The binder covered a largely helical surface, edged by strand and loop residues, on the DRBM domain of Arabidopsis thaliana double-stranded RNA-binding protein 1. This surface combined a patch of leucine, isoleucine and tyrosine side chains with polar groups near the domain's C-terminal end. All structures and binding effects were predictions from modelled interfaces, not measurements.

Target sequence: LCKNLLQEYAQKMNYAIPLYQCQKVETLGRVTQFTCTVEIGGIKYTGAATRTKKDAEISAGRTALLAIQS

Starting antibody Fv: VH: EVQLVQSGAEVKKPGSSVKVSCKASGGTFSYHATSWVRQAPGQGLEWMGGIMLFFGSLNYAQKFQGRVTITADESTSTAYMELSSLRSEDTAVYYCARKDQELFKSATSWGQGTLVTVSS VL: NFMLTQPHSVSESPGKTVTISCTRSSGSIGSNDVYWYQQRPGSAPTTVIYRNNKRPSGVPDRFSGSIDSSSNSASLTISGLKTEDEADYYCQSIDDSSESAVFGGGTKLTVL

In silico complex, binder last:
Amino acid sequence: LCKNLLQEYAQKMNYAIPLYQCQKVETLGRVTQFTCTVEIGGIKYTGAATRTKKDAEISAGRTALLAIQS
Amino acid sequence: EVQLVQSGAEVKKPGSSVKVSCKASGGTFSYHATSWVRQAPGQGLEWMGGIMLFFGSLNYAQKFQGRVTITADESTSTAYMELSSLRSEDTAVYYCARKDQELFKSATSWGQGTLVTVSS
Amino acid sequence: NFMLTQPHSVSESPGKTVTISCTRSSGSIGSNDVYWYQQRPGSAPTTVIYRNNKRPSGVPDRFSGSIDSSSNSASLTISGLKTEDEADYYCQSIDDSSESAVFGGGTKLTVL
């Protein structure tokens, strides 16, 4: 849902569609995790490390959403 | 550049409510969050909550949950903050604030402040 | 839920440099952007730094912001101090878990 809201916001503000880029990381006992960065309005937001790429994208989107609304 | 104009100072009795308005000029009202921040005499800035119509978001600081109501009217570009069950410690200057989302100049605009005095 | 801790007051002479710290009590300072506000007596706050280290138009380049992950803090640095810089300064960040803005306690800067 955060990703849909960010996309609609970008459209209304005449920004490019939010671009997500994720990277694998290895942390804490060699457990594979992901971090993602979303770019919206020329600003990049990085979410928390998570166990799946999908959750990492959601985390980045939530970070952006909270930054925009506060 | 967005300008925020707040309603005038108020003197209130304990137990009553106050509703402060914040009218925005310029910019697109629904696409920007409006936050409410207060400052008691000699004290620091304290966030109360915020609203952003486009996201349908409405957030309150836990300290004020149950006593504060934040609303907005897109047609008049005006946000409101109502604080109920007033006490003397609610005496403060109440500010609205809004981040400018224009690309490289994301500065916060602040209203002029509204003094609310709660006295018996 | 975290707090942002600032020194209560700092002072320095005109022409010198002062640094005001803003330490985050839990979680990483780098997780959310830090803003800095200047408030002169009797006036509304104004922004002097946004997104950690950027200056709004009209803010002199002698104001700078930085993040230090090792001390888990943000800093506002003001070089070439002028008497007009005498003000209260607040840092602000965002607490993702409570979806709230968090302000530091404020720092009174005296220029002697």
């Amino acid at each position: 849902l955060c990703k849909n809201l960010l996309q609609e916001y970008a459209q209304k503000m005449n920004y490019a569609i939010p671009l997500y880029q994720c990277q694998k990381v290895e942390t804490l006992g060699r457990v594979t995790q992901f971090t993602c960065t979303v770019e919206i309005g020329g600003i990049k937001y990085t979410g928390a490390a998570t166990r799946t790429k999908k959750d990492a994208e959601i985390s980045a989107g939530r970070t952006a959403l909270l930054a925009i609304q506060s | 550049e967005v300008q925020l104009v707040q309603s005038g100072a108020e003197v209130k009795k304990p137990g009553s409510s106050v509703k402060v308005s914040c009218k925005a000029s310029g910019g697109t009202f629904s696409y920007h969050a409006t936050s409410w921040v207060r400052q008691a005499p000699g004290q620091g800035l304290e966030w109360m909550g915020g609203i952003m119509l486009f996201f349908g978001s409405l957030n309150y600081a836990q300290k004020f949950q149950g006593r504060v109501t934040i609303t907005a009217d897109e047609s008049t570009s005006t946000a409101y903050m109502e604080l109920s069950s007033l006490r003397s410690e609610d005496t403060a200057v109440y500010y609205c604030a809004r981040k400018d989302q224009e690309l490289f100049k994301s500065a916060t605009s602040w209203g002029q402040g509204t003094l609310v005095t709660v006295s018996s | 839920n975290f707090m942002l801790t600032q020194p209560h007051s700092v002072s320095e002479s005109p022409g010198k440099t002062v640094t005001i710290s803003c330490t985050r009590s839990s979680g990483s300072i780098g997780s959310n952007d830090v803003y800095w506000y200047q408030q002169r007596p009797g006036s509304a706050p104004t922004t002097v730094i946004y997104r950690n280290n950027k200056r709004p138009s009209g803010v002199p380049d002698r104001f700078s912001g930085s993040i230090d992950s090792s001390s888990n803090s943000a800093s506002l640095t003001i070089s070439g101090l002028k008497t007009e810089d005498e003000a209260d300064y607040y840092c602000q960040s965002i607490d993702d878990s409570s979806e709230s803005a968090v302000f530091g306690g404020g720092t009174k800067l005296t220029v002697l």

Binder residues carry H: (heavy) or L: (light), target residues have no prefix, and numbering is sequential along each chain. Initially, H:M52, H:F54 and H:F55 of CDR-H2 covered the patch around Y9 and I68, while CDR-L3 lay against R62, L66, A67 and S70. Each variant was made from, and compared with, the incumbent, the best design so far.

## Variant 1

H:F55M + H:S57E + H:Q101M sharply decreased predicted affinity. H:F55 had rested on L5, Y9, L65 and I68, H:S57 had hydrogen-bonded to Q69, and H:Q101 had touched I68. The variant could not be placed reliably, leaving its new contacts unknown.

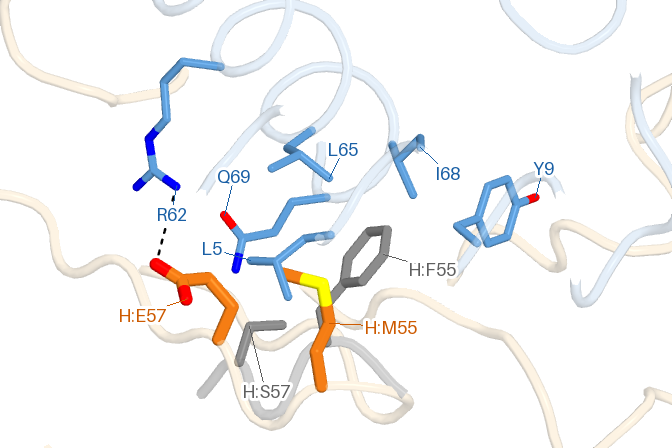
H:F55M and H:S57E near L5, Y9 and Q69, with old side chains gray, new ones orange and target residues blue. In every panel, a dashed line is a polar contact in that particular model; the discussion ignores those that don't recur across predictions.

## Variant 2

With H:M52F + H:Q101H, computed binding went down. H:F52 kept methionine's partners, Y9, I68 and Q69, and H:H101 added hydrogen bonds to the A67 and I68 backbones. CDR-H3 also reached Y15 and G41, but L:D96 lost its backbone hydrogen bond to R62. These mixed changes did not clearly explain the decline.

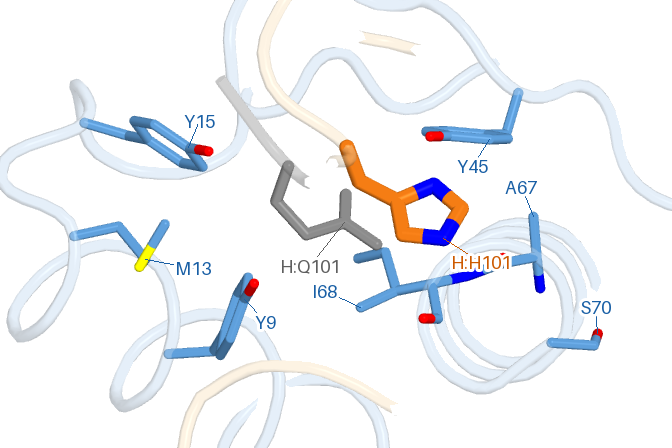
H:Q101H beside A67, I68 and S70.

## Variant 3

H:M52F + H:K99H + L:I94N was predicted to destabilize the complex greatly. No dependable pose emerged. H:K99 had bonded to the S70 backbone and L:I94 had covered A67 and S70, roles that a shorter histidine and a polar asparagine may have filled poorly.

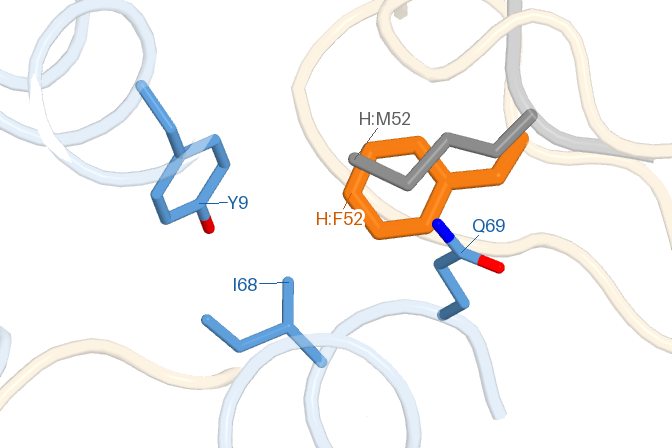
H:M52F with Y9, I68 and Q69.

## Variant 4

Predicted affinity fell steeply with H:S57L + H:K99L + L:I94Y + L:E99Q. The pose was uncertain, but leucine side chains could not have kept the hydrogen bonds to Q69 and S70, nor neutral glutamine the salt bridge between L:E99 and R62.

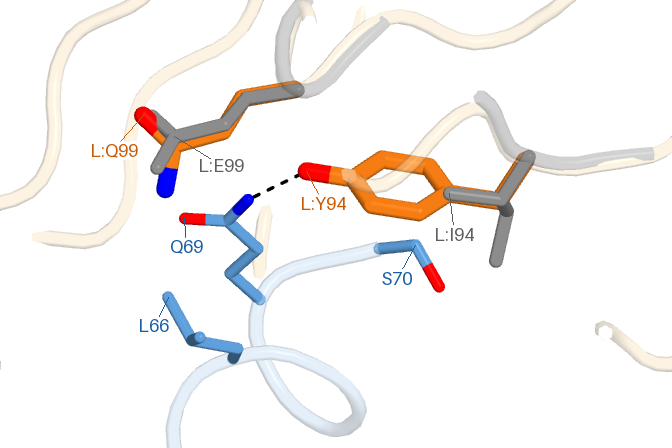
L:I94Y and L:E99Q near L66, Q69 and S70, with the old binder overlaid on the new pose.

## Variant 5

H:Y31S + H:F54Y + H:F55H increased predicted affinity and became the incumbent. Yet the original aromatic contacts largely vanished: H:S31 only grazed M13, H:H55 brushed E8, and H:Y54 had no stable partner. The binder shifted, bringing H:A33 onto I68 and letting H:S35 hydrogen-bond to the S70 backbone, while H:S57 and H:K99 lost their hydrogen bonds. The gain may have reflected this repositioning, since the edited residues' own contacts did not explain it.

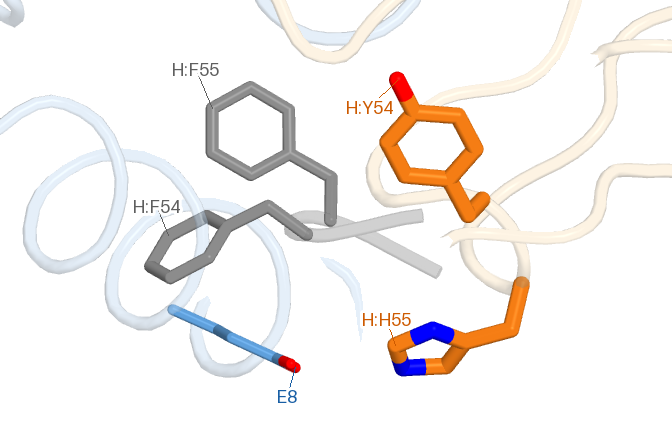
H:F55H and H:F54Y near E8, with the old binder overlaid on the new pose.

## Variant 6

The modelled interaction became much weaker with H:S31W + H:G50T + L:D95W + L:S100F. The replaced residues had only skimmed M13, Q69 or L66. Every replacement was larger, so crowding was plausible, although no reliable pose was available to show it.

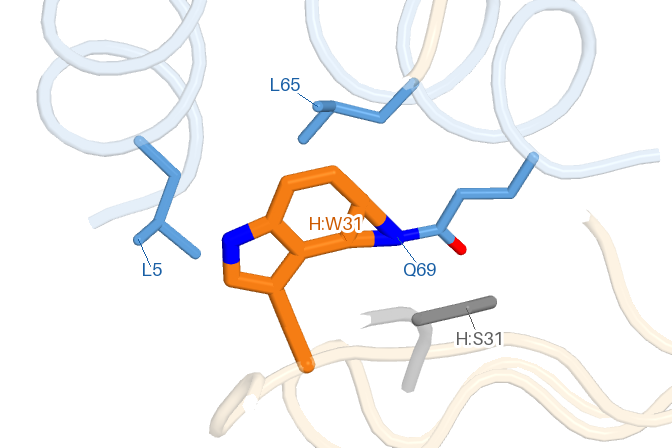
H:S31W with L5, L65 and Q69, the old binder superposed on the new pose.

## Variant 7

H:S30W + H:S35L + H:S57Q + L:I94M sent computed binding far down, and the binder's position was unresolved. H:S30 and H:S57 had made marginal contacts, whereas L:I94 had rested on L66 and A67. Removing the H:S35 hydroxyl may have cost the newly acquired bond to S70.

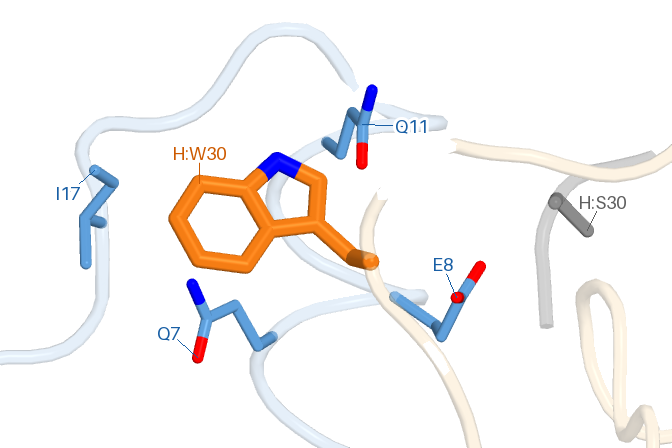
H:S30W with Q7, E8, Q11 and I17, the old binder superposed on the new pose.

## Variant 8

For H:S31Y + H:M52F + H:Y54M, predicted affinity decreased markedly. Of the replaced residues, only H:M52 had been firmly engaged, against Y9, L65, I68 and Q69. A rigid ring may have fitted poorly with these neighbours, but the pose was too uncertain to tell.

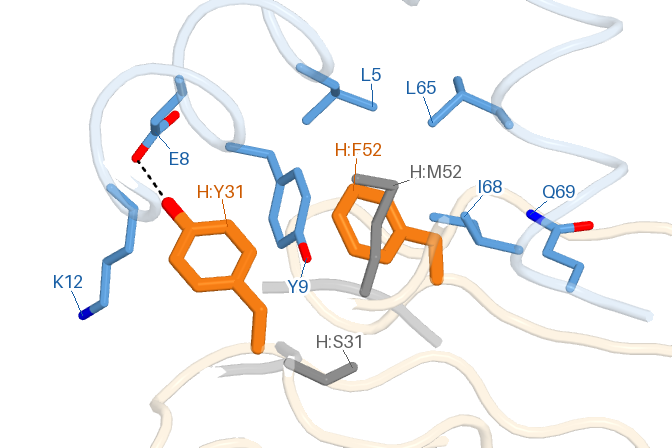
H:M52F and H:S31Y near Y9, K12, I68 and Q69.

## Variant 9

H:G50T + H:K99Q + L:D95V made the modelled interaction far weaker and left no trustworthy pose. The original residues had only glancing contacts along the stretch from L66 to S70, which did not account for so large a loss.

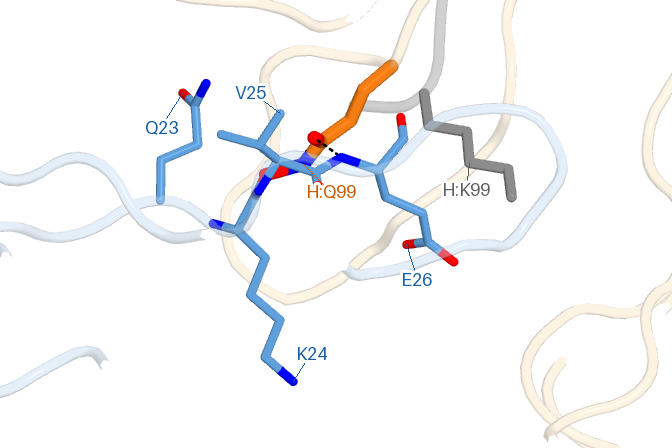
H:K99Q with Q23, K24, V25 and E26, the old binder overlaid on the new pose.

## Variant 10

Computed binding probably went down with H:S31Y + H:H55W. H:Y31 regained K12, M13 and its backbone hydrogen bond to Y9, while H:W55 spread across the hydrophobic patch and bonded to the L5 backbone. However, the binder moved, separating H:S35 from S70 and H:A33 from I68, which may have offset those gains.

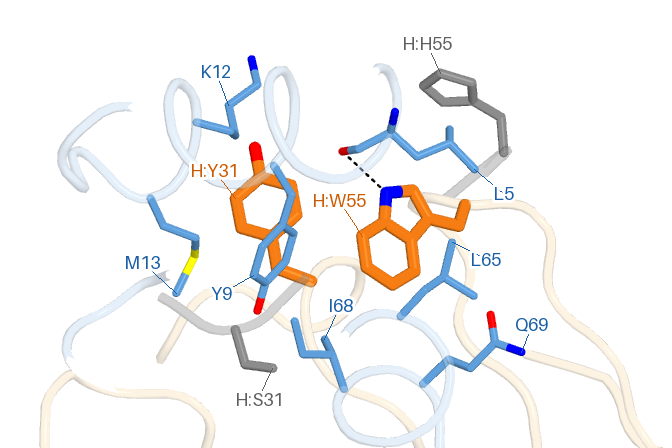
H:H55W and H:S31Y among L5, Y9, K12 and M13.

## Variant 11

H:M52F + H:H55W was predicted to destabilize the complex severely. The edits enlarged both the well-packed H:M52 and the peripheral H:H55. Two bulkier rings may have been hard to accommodate in this version of CDR-H2, though the model settled on no clear arrangement.

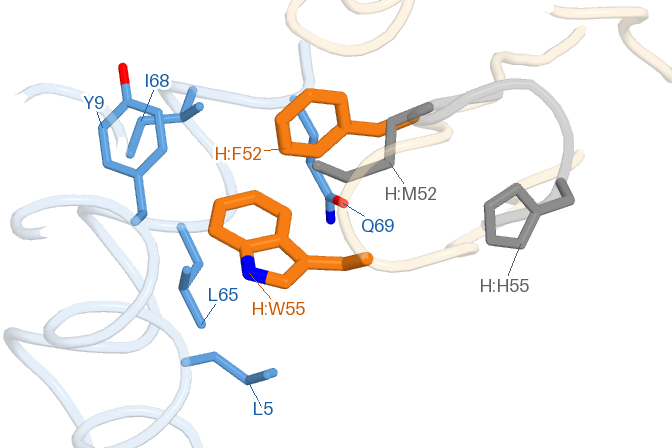
H:M52F and H:H55W near L5, Y9 and I68, with the old binder superposed on the new pose.

## Variant 12

Predicted affinity rose with H:M52F + H:Y54M + H:H55W + L:A101L, which replaced variant 5 as the incumbent. Where histidine had merely brushed E8, H:W55 contacted L5, L6, Y9, L65, I68 and Q69 and hydrogen-bonded to the L5 backbone. Tryptophan suits such a site because it combines a broad nonpolar face with an NH donor.

H:F52 lay on Y9, I68 and Q69, H:M54 engaged Y9 and K12, and L:L101 packed against S70, which alanine had scarcely reached. In the shifted pose, H:S57 recovered its bond to Q69 and H:S35 released S70. Only H:Y54M + L:A101L distinguished this design from variant 11, so one or both apparently made the two rings favorable.

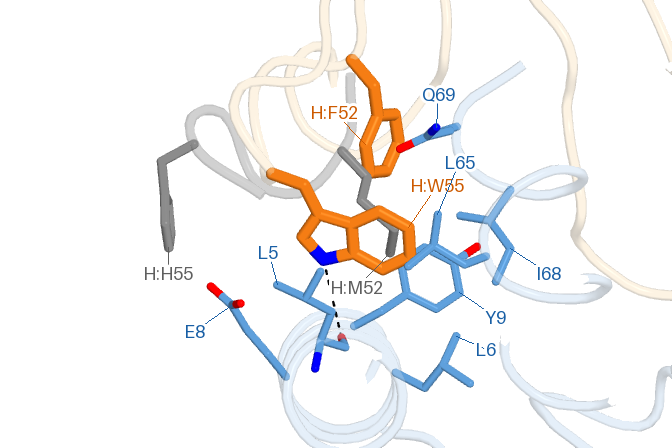
H:H55W and H:M52F against L5, L6, Y9, L65, I68 and Q69.

## Variant 13

H:S31Y + H:Q101L strengthened the modelled interaction, and both edits were carried forward. Tyrosine lay against K12 and M13, where serine had offered little surface. H:L101 gave up glutamine's hydrogen bond to the A67 backbone but kept its packing on A67 and I68 and added I43, while H:K99 took over bonding to that backbone. Greater nonpolar coverage may have explained the gain, but neither edit was tested alone.

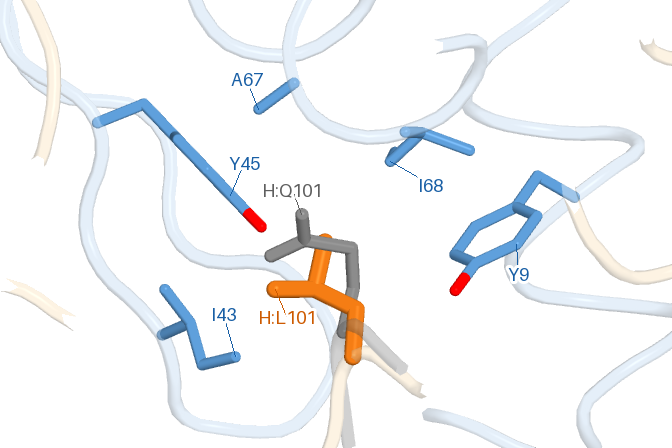
H:Q101L beside I43, A67 and I68.

## Variant 14

A large fall in predicted affinity followed H:M54F + H:W55F + H:L101H + H:L103P. H:F54 added E8, but H:F55 lost L6 and the bond to L5. As the pose changed, H:H101 held no lasting contact, and H:P103 met Y9 and I68 instead of G42 and I43. Both CDR-H2 and CDR-H3 thus seemed to lose useful anchors.

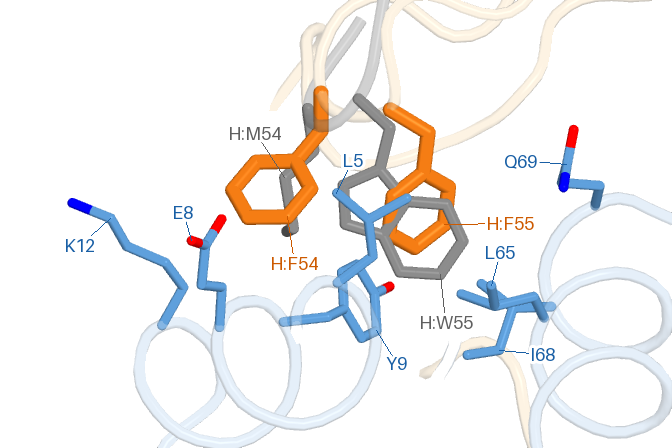
H:W55F and H:M54F near L5, E8, Y9 and K12.

## Variant 15

With H:K99W + L:D96K, computed binding went down sharply, and no credible pose remained. H:K99 had bonded to the A67 backbone, and L:D96 had touched L66 and made a backbone hydrogen bond to R62. Tryptophan may have crowded the first site, and lysine may have been repelled by R62 at the second.

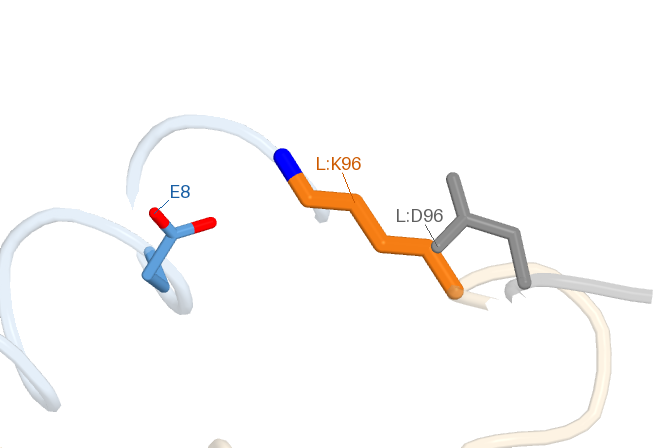
L:D96K with E8, the old binder overlaid on the new pose.

## Variant 16

H:W55F + H:L101H greatly decreased predicted affinity. Phenylalanine reached only L5, E8 and Y9 and lacked a donor for the L5 backbone. Histidine left I43, A67 and I68 for a faint contact with M13. This pair, also present in variant 14, therefore sufficed for a large loss, plausibly by uncovering hydrophobic surface.

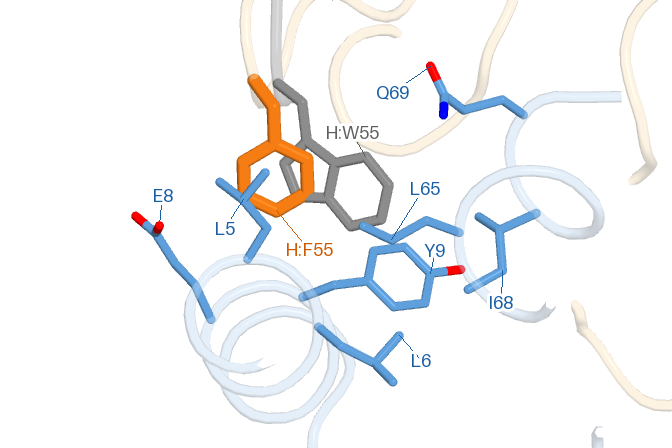
H:W55F among L5, L6, E8, Y9 and I68.

## Variant 17

The modelled interaction got much weaker with H:A33P + H:M54F. Locally little changed: proline kept Q69 and S70, and phenylalanine added E8 to Y9 and K12. Farther away, H:L101 lost I43 and A67 and H:L103 lost G42, while H:F104 gained Y15 and G41. The cost may therefore have arisen indirectly, through CDR-H3.

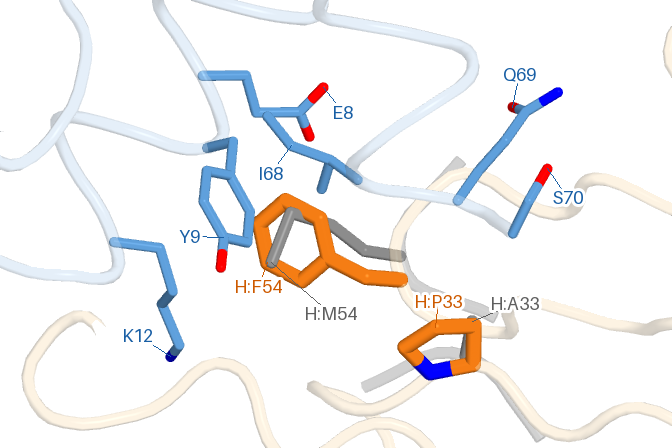
H:M54F and H:A33P near E8, Y9, K12, Q69 and S70.

## Final design and target preferences

Variant 13 was the best design, with predicted affinity far above that of the start. Its net edits were H:M52F + H:F54M + H:F55W + H:Q101L + L:A101L, with H:Y31 removed and later restored.

Final sequence: VH: EVQLVQSGAEVKKPGSSVKVSCKASGGTFSYHATSWVRQAPGQGLEWMGGIFLMWGSLNYAQKFQGRVTITADESTSTAYMELSSLRSEDTAVYYCARKDLELFKSATSWGQGTLVTVSS VL: NFMLTQPHSVSESPGKTVTISCTRSSGSIGSNDVYWYQQRPGSAPTTVIYRNNKRPSGVPDRFSGSIDSSSNSASLTISGLKTEDEADYYCQSIDDSSESLVFGGGTKLTVL

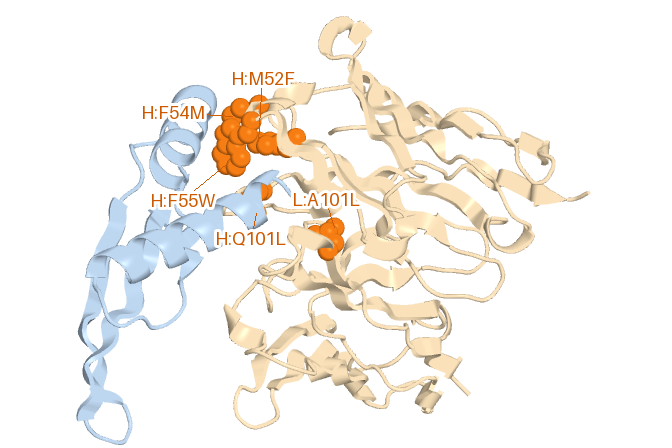
The final complex, with the target pale blue, the binder pale orange and side chains differing from the start as orange spheres.

The predictions favored broad nonpolar coverage of the helical patch: tryptophan at H:55 spanning it and bonding to L5, phenylalanine at H:52 alongside flexible methionine at H:54, and tyrosine at H:31 over K12 and M13. Leucines at H:101 and H:103 extended coverage to I43, while small H:A33 and aliphatic L:I94 and L:L101 surrounded S70. The polar anchors were H:S57 to Q69, H:K99 to the A67 backbone, and L:D96 and L:E99 to R62.

The predictions disfavored combinations that put histidine at H:101, shrank H:W55 to phenylalanine, replaced H:K99 or L:I94, removed negative charge near R62, or paired H:P33 with H:F54. Because edits always came in groups, these preferences depended on context: even H:F52 and H:W55 together were favored only when accompanied by H:M54 and L:L101.